# Editing a nanobody against a DUF2442 domain-containing protein

The target is a DUF2442 domain-containing protein from Caldilineaceae: MLLHVTSVEVLDDFRLYVHFNNGEAGIADLMPELYGEVFEPLRNPDLFRKVYLTSRTIEWPNGADFAPEYLLSLVQNQEQVKA

The starting nanobody, numbered sequentially rather than by an antibody scheme, is: QVKLEESGGGLVQAGGSLRLSCAASGRTISNFEMGWFRQTPGKERELVAIVNRRGGRSHYADSVKGRFTISRDNAKSTVYLQMNSLKPEDTAVYYCAATDTYTGDDYWGPGTQVTVSS

Folding the sequences together gives this model.
Amino acid sequence: MLLHVTSVEVLDDFRLYVHFNNGEAGIADLMPELYGEVFEPLRNPDLFRKVYLTSRTIEWPNGADFAPEYLLSLVQNQEQVKA
Amino acid sequence: QVKLEESGGGLVQAGGSLRLSCAASGRTISNFEMGWFRQTPGKERELVAIVNRRGGRSHYADSVKGRFTISRDNAKSTVYLQMNSLKPEDTAVYYCAATDTYTGDDYWGPGTQVTVSS
Repeated sequence: MLLHVTSVEVLDDFRLYVHFNNGEAGIADLMPELYGEVFEPLRNPDLFRKVYLTSRTIEWPNGADFAPEYLLSLVQNQEQVKA
Repeated sequence: QVKLEESGGGLVQAGGSLRLSCAASGRTISNFEMGWFRQTPGKERELVAIVNRRGGRSHYADSVKGRFTISRDNAKSTVYLQMNSLKPEDTAVYYCAATDTYTGDDYWGPGTQVTVSS
């Protein structure tokens, strides 16, 4: 069964709350990810907030995206580190 | 509407390297999340590596971190899996997978056998 994102909610400080089809959910801290050609512009909060759900994952209007498994790994690392 | 075909599998000794390729035809892969999965008899298909549509953000199964590298070349409609430091437990059929981010449709290649002998 391929993993996919089922919902996304924008939080403060470049964080997202995401749900997955496997029942997992949590906070993905994207601040460390905002580097490189398409990701660095997301440091603008007005663009960051425009994230939307696709049929499988999330993306931004400028074409930036993450695979669902990548997002899940961020959520799981956040759980281990404890906010 | 997209066809995936893997190549590069075969028999290799432990410690060796192989590079798998997945060629897509029918459509460019720019709209697809691309990944590699593998399956051994009696086990469920497991994720090996996946890369985002844009490229640059990859996730790996713990068992292959540091040894395998996924990459994609959208201009050539091809995805690669570089496998280094191969172990007998890496023996499996390796499948290329693509998901169209807009339709949600999943596509799978027929698989390529990788056999790592001691």

All structures and binding outcomes here are computed predictions, not measurements.

## p.Arg53Lys and p.Ser58Gly

Q: In the binder's CDR2, Arg53 forms a salt bridge with target Glu59, while Ser58 grazes target Tyr70. What do lysine and glycine do here?

A: The modelled interaction gets weaker. Lys53 keeps the salt bridge and Gly58 still grazes Tyr70, so the contacts leave the decline unexplained. The starting sequence remains the working design.

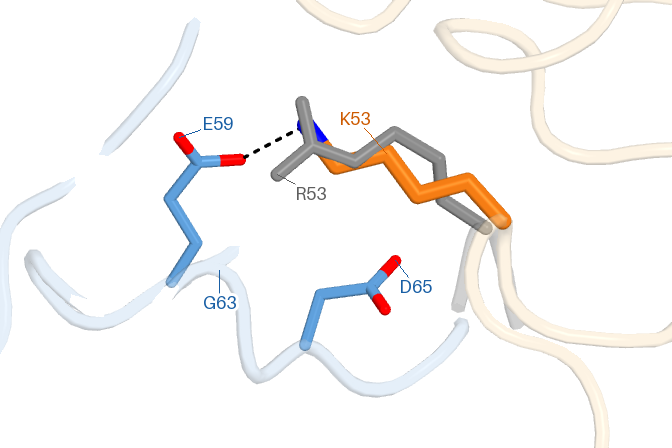
Binder p.Arg53Lys near target Glu59 and Asp65, with the old side chain gray, the new one orange and target residues blue. Each close-up shows one of several predicted models, with close polar atoms joined by dashes; the text counts only contacts that most of the models share.

## p.Arg53Leu and p.Gly104Ser

Q: What if leucine replaces the binder's Arg53, partner of target Glu59, and serine replaces CDR3 Gly104, which brushes target Ser55?

A: This candidate is predicted to bind much worse. Ser104 gains a hydrogen bond to Ser55's backbone, but Leu53 cannot pair with Glu59. Losing a positive charge beside an acidic patch is a plausible cost.

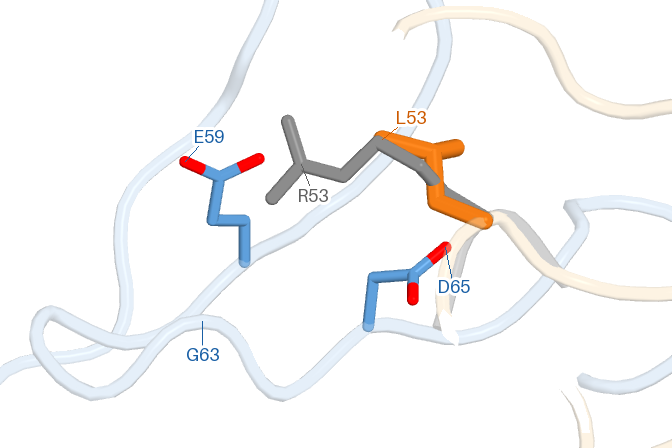
Binder p.Arg53Leu beside target Glu59, Gly63 and Asp65.

## p.Glu33Asp and p.Ser58Asn

Q: The binder's CDR1 Glu33 rests against target Arg56, near the like charge of target Asp65. How does shortening it fare, with asparagine replacing Ser58 at the edge of target Tyr70?

A: The pair is predicted to impair binding greatly. Asp33 gains a salt bridge with Arg56 but remains near Asp65, and Asn58 makes little contact. Binder Arg54 slips off target Val38, though no contact clearly explains so large a drop.

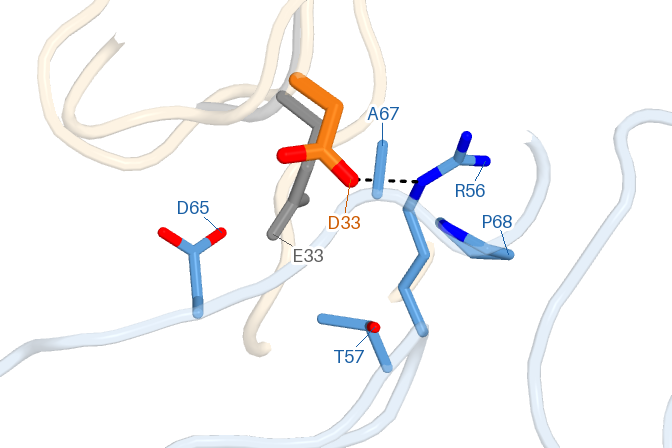
Binder p.Glu33Asp near target Arg56, Asp65 and Ala67.

## p.Asn52Met and p.Tyr102Ser

Q: Binder Asn52, in CDR2, hydrogen-bonds to the side chain and backbone of target Asp65. In CDR3, Tyr102's backbone bonds to target Ser55. What follows from methionine and serine, respectively?

A: The modelled interaction gets much weaker. Met52 lies against Asp65, Phe66 and Ala67 without hydrogen bonds, and binder residues 53 and 54 lose their backbone bonds to Asp65. Ser102 loses its bond too. Asparagine's amide may organize the surrounding loop.

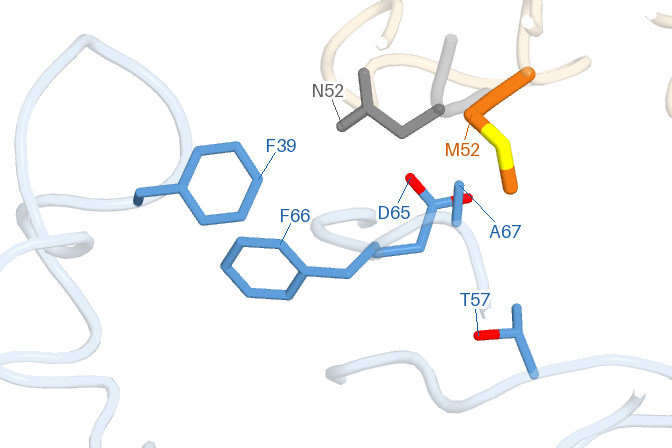
Binder p.Asn52Met near target Asp65, Phe66 and Ala67.

## p.Ile50Asn and p.Thr101His

Q: The binder's CDR2 Ile50 contacts target Ala67 and Glu69, and CDR3 Thr101 hydrogen-bonds to target Thr54 and Ser55. How do Asn50 and His101 compare?

A: They are predicted to bind far worse. Asn50 bonds to Glu69 and His101 to target Glu59, but the Ala67 packing and Thr54 bond disappear. The new polar contacts apparently cannot make up for the original fit.

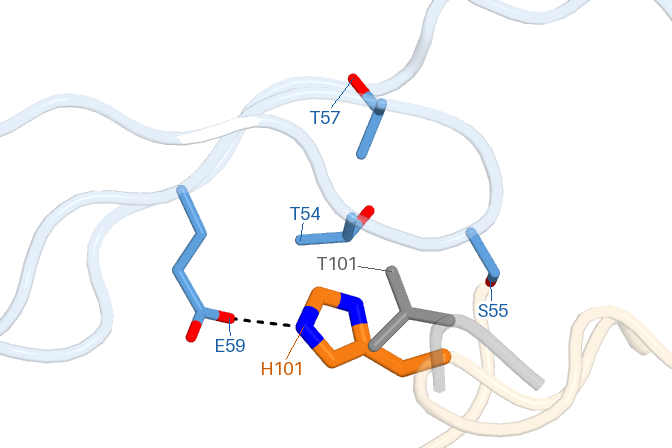
Binder p.Thr101His near target Thr54, Ser55 and Glu59.

## p.Ile50Trp and p.Asn52Leu

Q: Binder Ile50 covers target Ala67 and Glu69, while Asn52 bonds to target Asp65. What happens with tryptophan at 50 and leucine at 52?

A: The edits are predicted to impair binding severely, and no reliable binding arrangement emerges. Added bulk and the missing amide are both possible causes.

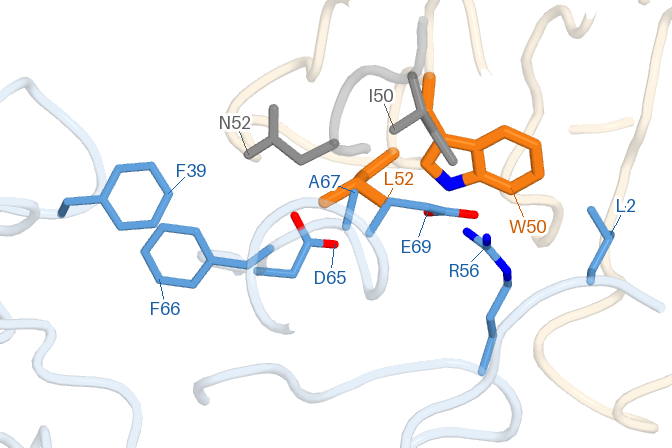
Binder p.Ile50Trp and p.Asn52Leu with target Asp65, Ala67 and Glu69.

## p.Ile50Leu and p.Arg53Thr

Q: Suppose binder Ile50, against target Ala67 and Glu69, becomes leucine, and Arg53, paired with target Glu59, becomes threonine. What is expected?

A: The modelled interaction gets much weaker. Leu50 keeps only Glu69. Thr53 hydrogen-bonds to target Asp65 but gives up the salt bridge, again suggesting that position 53 needs its charge.

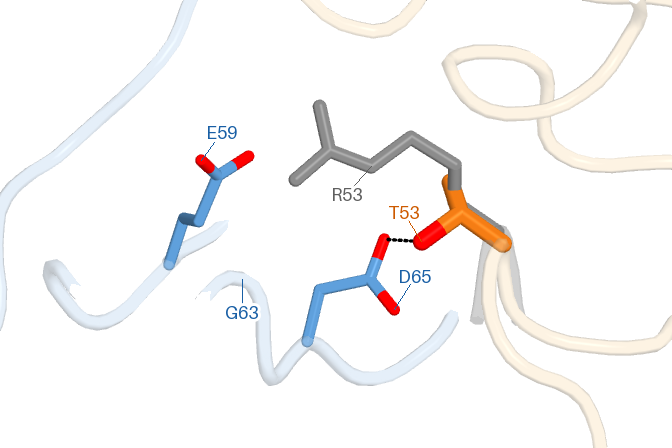
Binder p.Arg53Thr beside target Glu59, Gly63 and Asp65.

## p.Arg57Tyr and p.Asp106Leu

Q: The binder's CDR2 Arg57 lies against target Tyr35, Phe39, Phe66 and Tyr70, forms a salt bridge with target Glu33, and bonds to the backbone at target positions 33 and 35. CDR3 Asp106 touches target Leu2. How do Tyr57 and Leu106 fare?

A: The candidate is predicted to bind much worse. Its placement is too uncertain to read contacts from, although tyrosine clearly lacks arginine's charge.

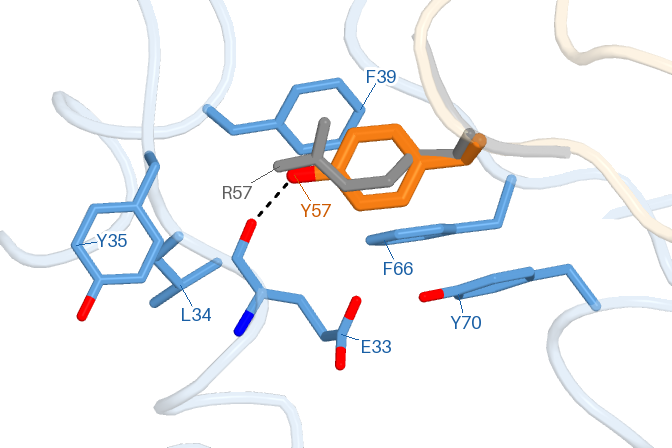
Binder p.Arg57Tyr with target Glu33, Tyr35, Phe39, Phe66 and Tyr70.

## p.Asn52Lys and p.Gly104Gln

Q: What comes of lysine for binder Asn52, which bonds to target Asp65, plus glutamine for Gly104, which skims target Ser55?

A: The modelled interaction gets far weaker, with no dependable docked structure. Lysine could complement Asp65's charge, but may be too long for asparagine's place. Gln104 could also contribute.

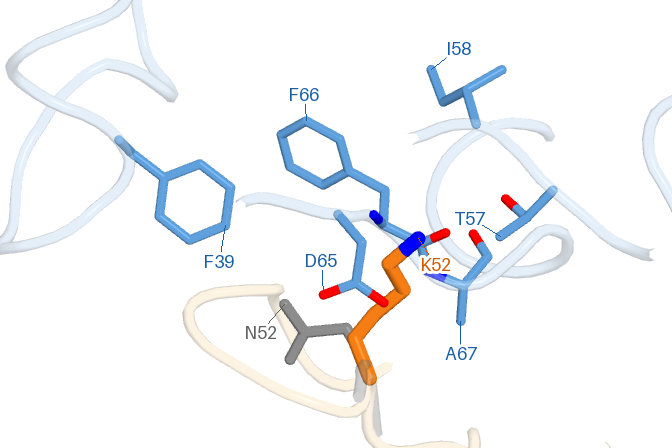
Binder p.Asn52Lys, laid onto the earlier design's pose, near target Asp65, Phe66 and Ala67.

## p.Thr103Met and p.Gly104Val

Q: The binder's CDR3 residues Thr103 and Gly104 only brush target Ser55. What do methionine and valine change?

A: They are predicted to impair binding. Met103 adds a backbone hydrogen bond to Ser55, but neither hydrophobic side chain finds substantial packing. Branched valine may also restrict a loop shape that glycine permits.

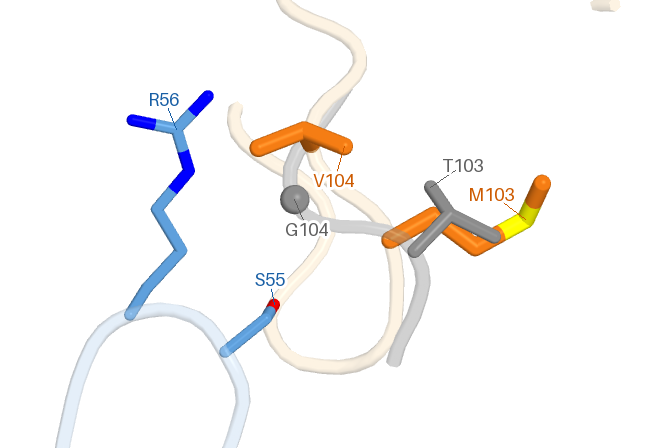
Binder p.Thr103Met and p.Gly104Val near target Ser55 and Arg56.

## p.Arg57Tyr and p.Asp106Asn

Q: Tyrosine again replaces binder Arg57, which joins target Glu33 and the nearby aromatics, while Asp106, on target Leu2, becomes asparagine. What results?

A: This candidate is predicted to bind far worse. Asn106 keeps Leu2, and Tyr57 retains much of the aromatic packing. The salt bridge and contact with target Tyr35 vanish, suggesting that a ring supplies only part of what this site needs.

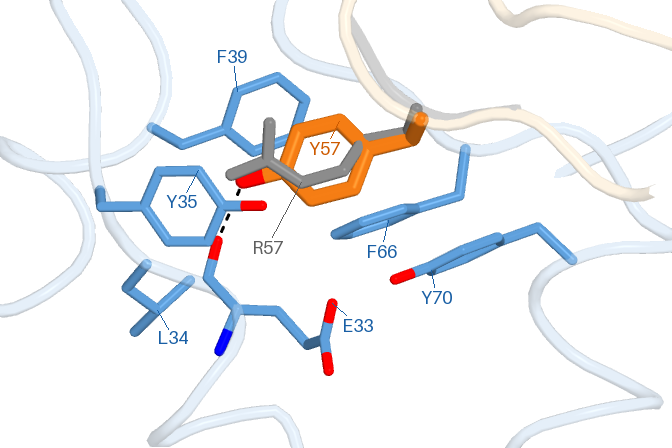
Binder p.Arg57Tyr among target Glu33, Tyr35, Phe39, Phe66 and Tyr70.

## p.Thr99Ser and p.Asp106Tyr

Q: In the binder's CDR3, Thr99 touches and hydrogen-bonds to target Arg56, and Asp106 touches target Leu2. How do Ser99 and Tyr106 compare?

A: The modelled interaction gets stronger, and this becomes the working design. Ser99 preserves threonine's contacts, while Tyr106 reaches both Leu2 and Arg56. An aromatic ring suits a leucine and an arginine's flat charged group, which may explain the gain, though neither edit is tested alone.

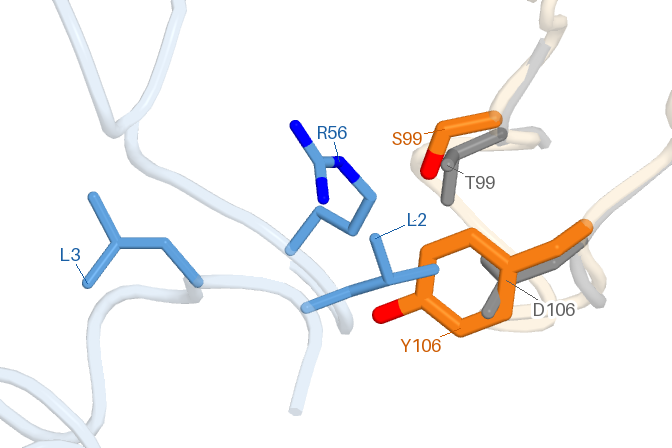
Binder p.Thr99Ser and p.Asp106Tyr beside target Leu2, Leu3 and Arg56.

## p.Arg54Val and p.Arg57Met

Q: The binder's CDR2 Arg54 touches target Val38 and bonds through its backbone to target Asp65; Arg57 links target Glu33 and the aromatic cluster. What do Val54 and Met57 do?

A: Relative to the new working design, they are predicted to impair binding greatly. Val54 keeps the backbone bond and contacts target Phe39 instead. Met57 keeps the aromatic contacts but loses the salt bridge and hydrogen bonds, so packing alone seems insufficient.

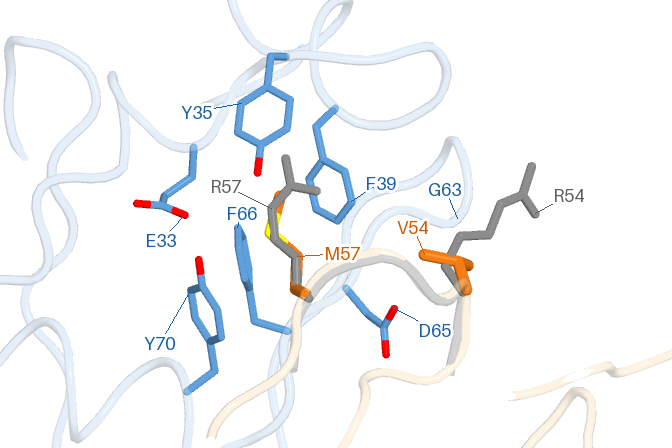
Binder p.Arg54Val and p.Arg57Met near target Glu33, Phe39 and Asp65.

## p.Arg57Met and p.Tyr106His

Q: What if methionine replaces binder Arg57, the partner of target Glu33, and histidine replaces Tyr106, against target Leu2 and Arg56?

A: The modelled interaction gets much weaker. His106 keeps both neighbors, although binder Ser99 loses its bond to Arg56. Met57 touches only target Phe39, Phe66 and Tyr70, and its missing polar contacts are again the likelier cost.

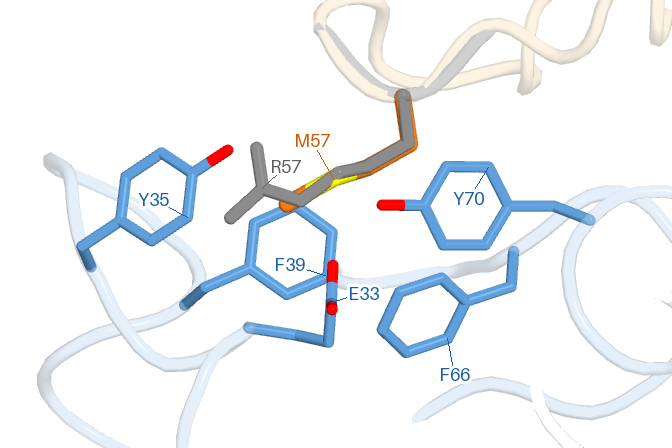
Binder p.Arg57Met with target Glu33, Phe39, Phe66 and Tyr70.

## p.Asn52Thr and p.Thr101Ser

Q: Binder Asn52 bonds to target Asp65, and Thr101 to target Thr54, Ser55 and Arg56. How do threonine and serine, respectively, serve?

A: The candidate is predicted to bind much worse. Thr52 bonds to Asp65's side chain but not its backbone, and Ser101 keeps only its bonds to Ser55. Precise geometry seems to matter beyond being small and polar.

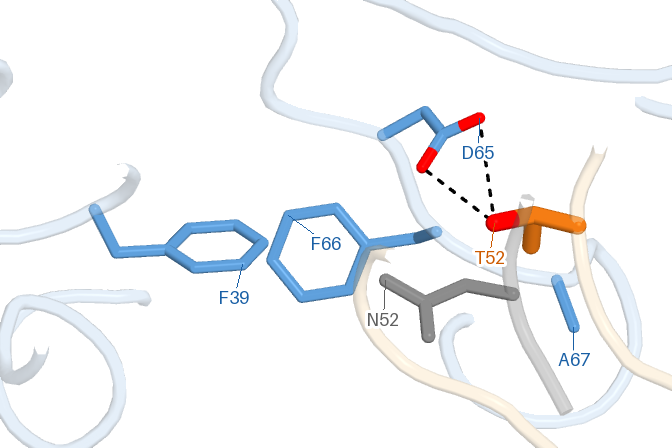
Binder p.Asn52Thr near target Asp65, Phe66 and Ala67.

## p.Glu33Trp and p.Ser58Thr

Q: In the working design, binder Glu33 forms a salt bridge with target Arg56, touches Ala67 and sits near Asp65. Binder Ser58 grazes target Tyr70. What follows from Trp33 and Thr58?

A: The pair is predicted to impair binding severely. Trp33 contacts target Arg56, Thr57 and Pro68, while Thr58 stays peripheral. Binder Asn52 and Arg54 lose hydrogen bonds to Asp65, so the large ring may disturb CDR2.

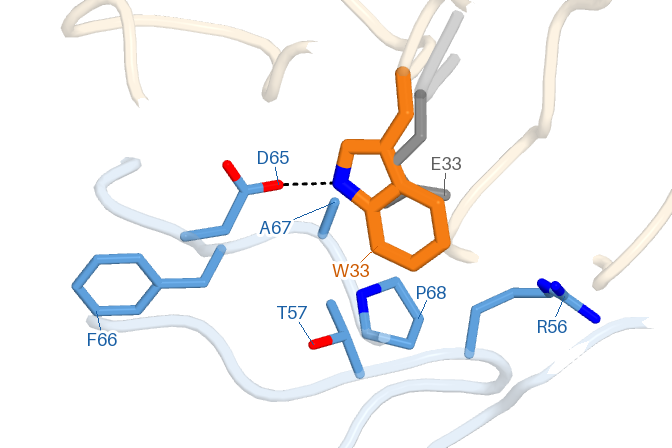
Binder p.Glu33Trp near target Arg56, Thr57, Asp65 and Pro68.

## p.Glu33Tyr and p.Arg54Ile

Q: What about tyrosine for binder Glu33, between target Arg56 and Asp65, with isoleucine for Arg54, which contacts target Val38 and Asp65?

A: This candidate is predicted to bind better and becomes the working design. Tyr33 contacts target Arg56, Thr57, Ala67 and Pro68, removing the like charge near Asp65 while sparing binder Asn52's bonds. Ile54 loses the backbone bond to Asp65 but gives Val38 a hydrophobic partner. Either edit, or both, may account for the gain.

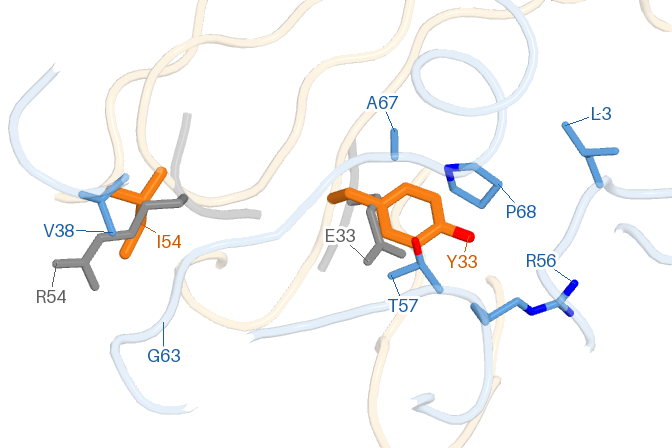
Binder p.Glu33Tyr and p.Arg54Ile near target Val38, Arg56, Ala67 and Pro68.

## p.Gly104Gln and p.Tyr106Arg

Q: Binder Gly104 now bonds through its backbone to target Arg56, and Tyr106 spans target Leu2 and Arg56. How do Gln104 and Arg106 fare?

A: The modelled interaction gets far weaker. Gln104 adds hydrogen bonds to target His4 and Ser55, and Arg106 pairs with target Glu69. However, Arg106 puts a like charge beside Arg56, and binder Trp108 leaves Leu2. These costs may outweigh the additions.

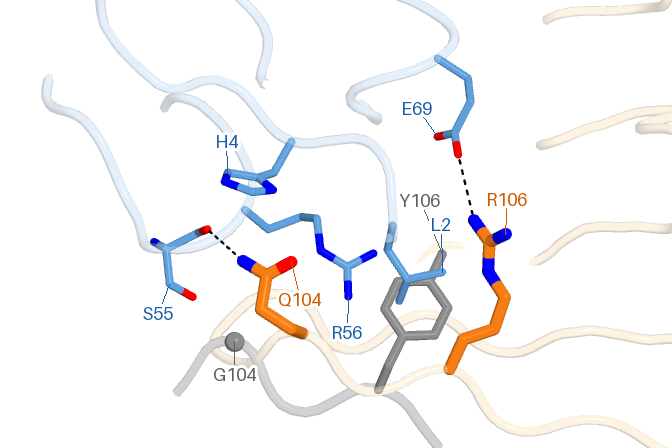
Binder p.Gly104Gln and p.Tyr106Arg near target Leu2, His4, Arg56 and Glu69.

## p.Ile54Arg and p.Ser58Thr

Q: Binder Ile54 rests on target Val38, and Ser58 skims target Tyr70. What happens when arginine returns at 54, with threonine at 58?

A: The candidate is predicted to bind worse, although Arg54 keeps Val38, reaches target Gly63 and restores the backbone bond to Asp65. The contacts do not explain this. Isoleucine may suit the site better, or Thr58 may carry a cost.

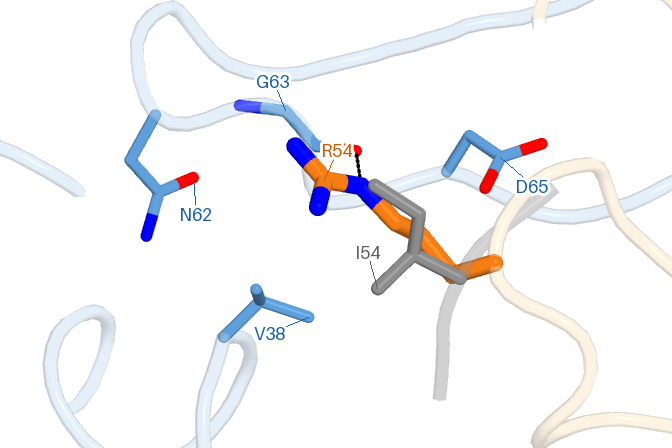
Binder p.Ile54Arg near target Val38, Gly63 and Asp65.

## The resulting design

The best design overall carries p.Glu33Tyr, p.Arg54Ile, p.Thr99Ser and p.Asp106Tyr. It is predicted to bind better than the start, with a confidently modelled interface.

Its sequence is: QVKLEESGGGLVQAGGSLRLSCAASGRTISNFYMGWFRQTPGKERELVAIVNRIGGRSHYADSVKGRFTISRDNAKSTVYLQMNSLKPEDTAVYYCAASDTYTGDYYWGPGTQVTVSS

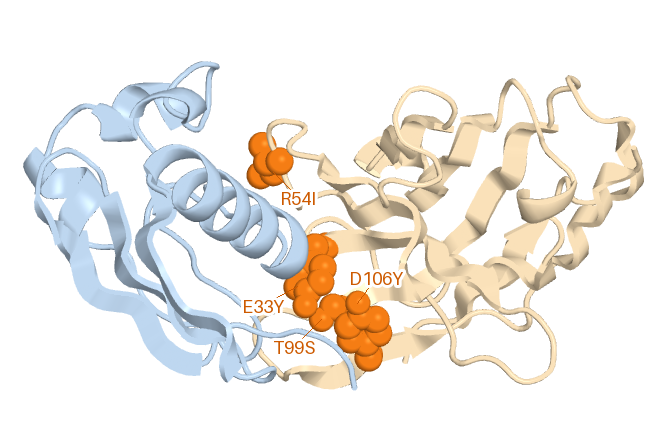
The whole final complex, with the target pale blue, the binder pale orange and side chains that differ from the start as orange spheres.

## What this target wants from a binder

The predictions favor preserving CDR2's polar core: Asn52 bonding to target Asp65, Arg53 pairing with target Glu59 and Asp65, and Arg57 combining a salt bridge to target Glu33 with aromatic packing. They also favor keeping binder Ile50 over target Ala67, Thr101 along target Thr54 and Ser55, and a flexible glycine at 104.

Around that core, they favor binder tyrosines at 33 and 106 against target Arg56, accompanied by Ile54 on target Val38 and a small hydroxyl side chain at 99. Binder Tyr106 also joins framework Phe37 and Trp108 on target Leu2.

The predictions argue against replacing binder Asn52, removing the charge at 53 or 57, putting tryptophan at 33, or placing a positive charge beside target Arg56. Every candidate that changes Ser58 also fares worse, for unclear reasons. Because all edits come in pairs, these preferences for individual positions remain inferences.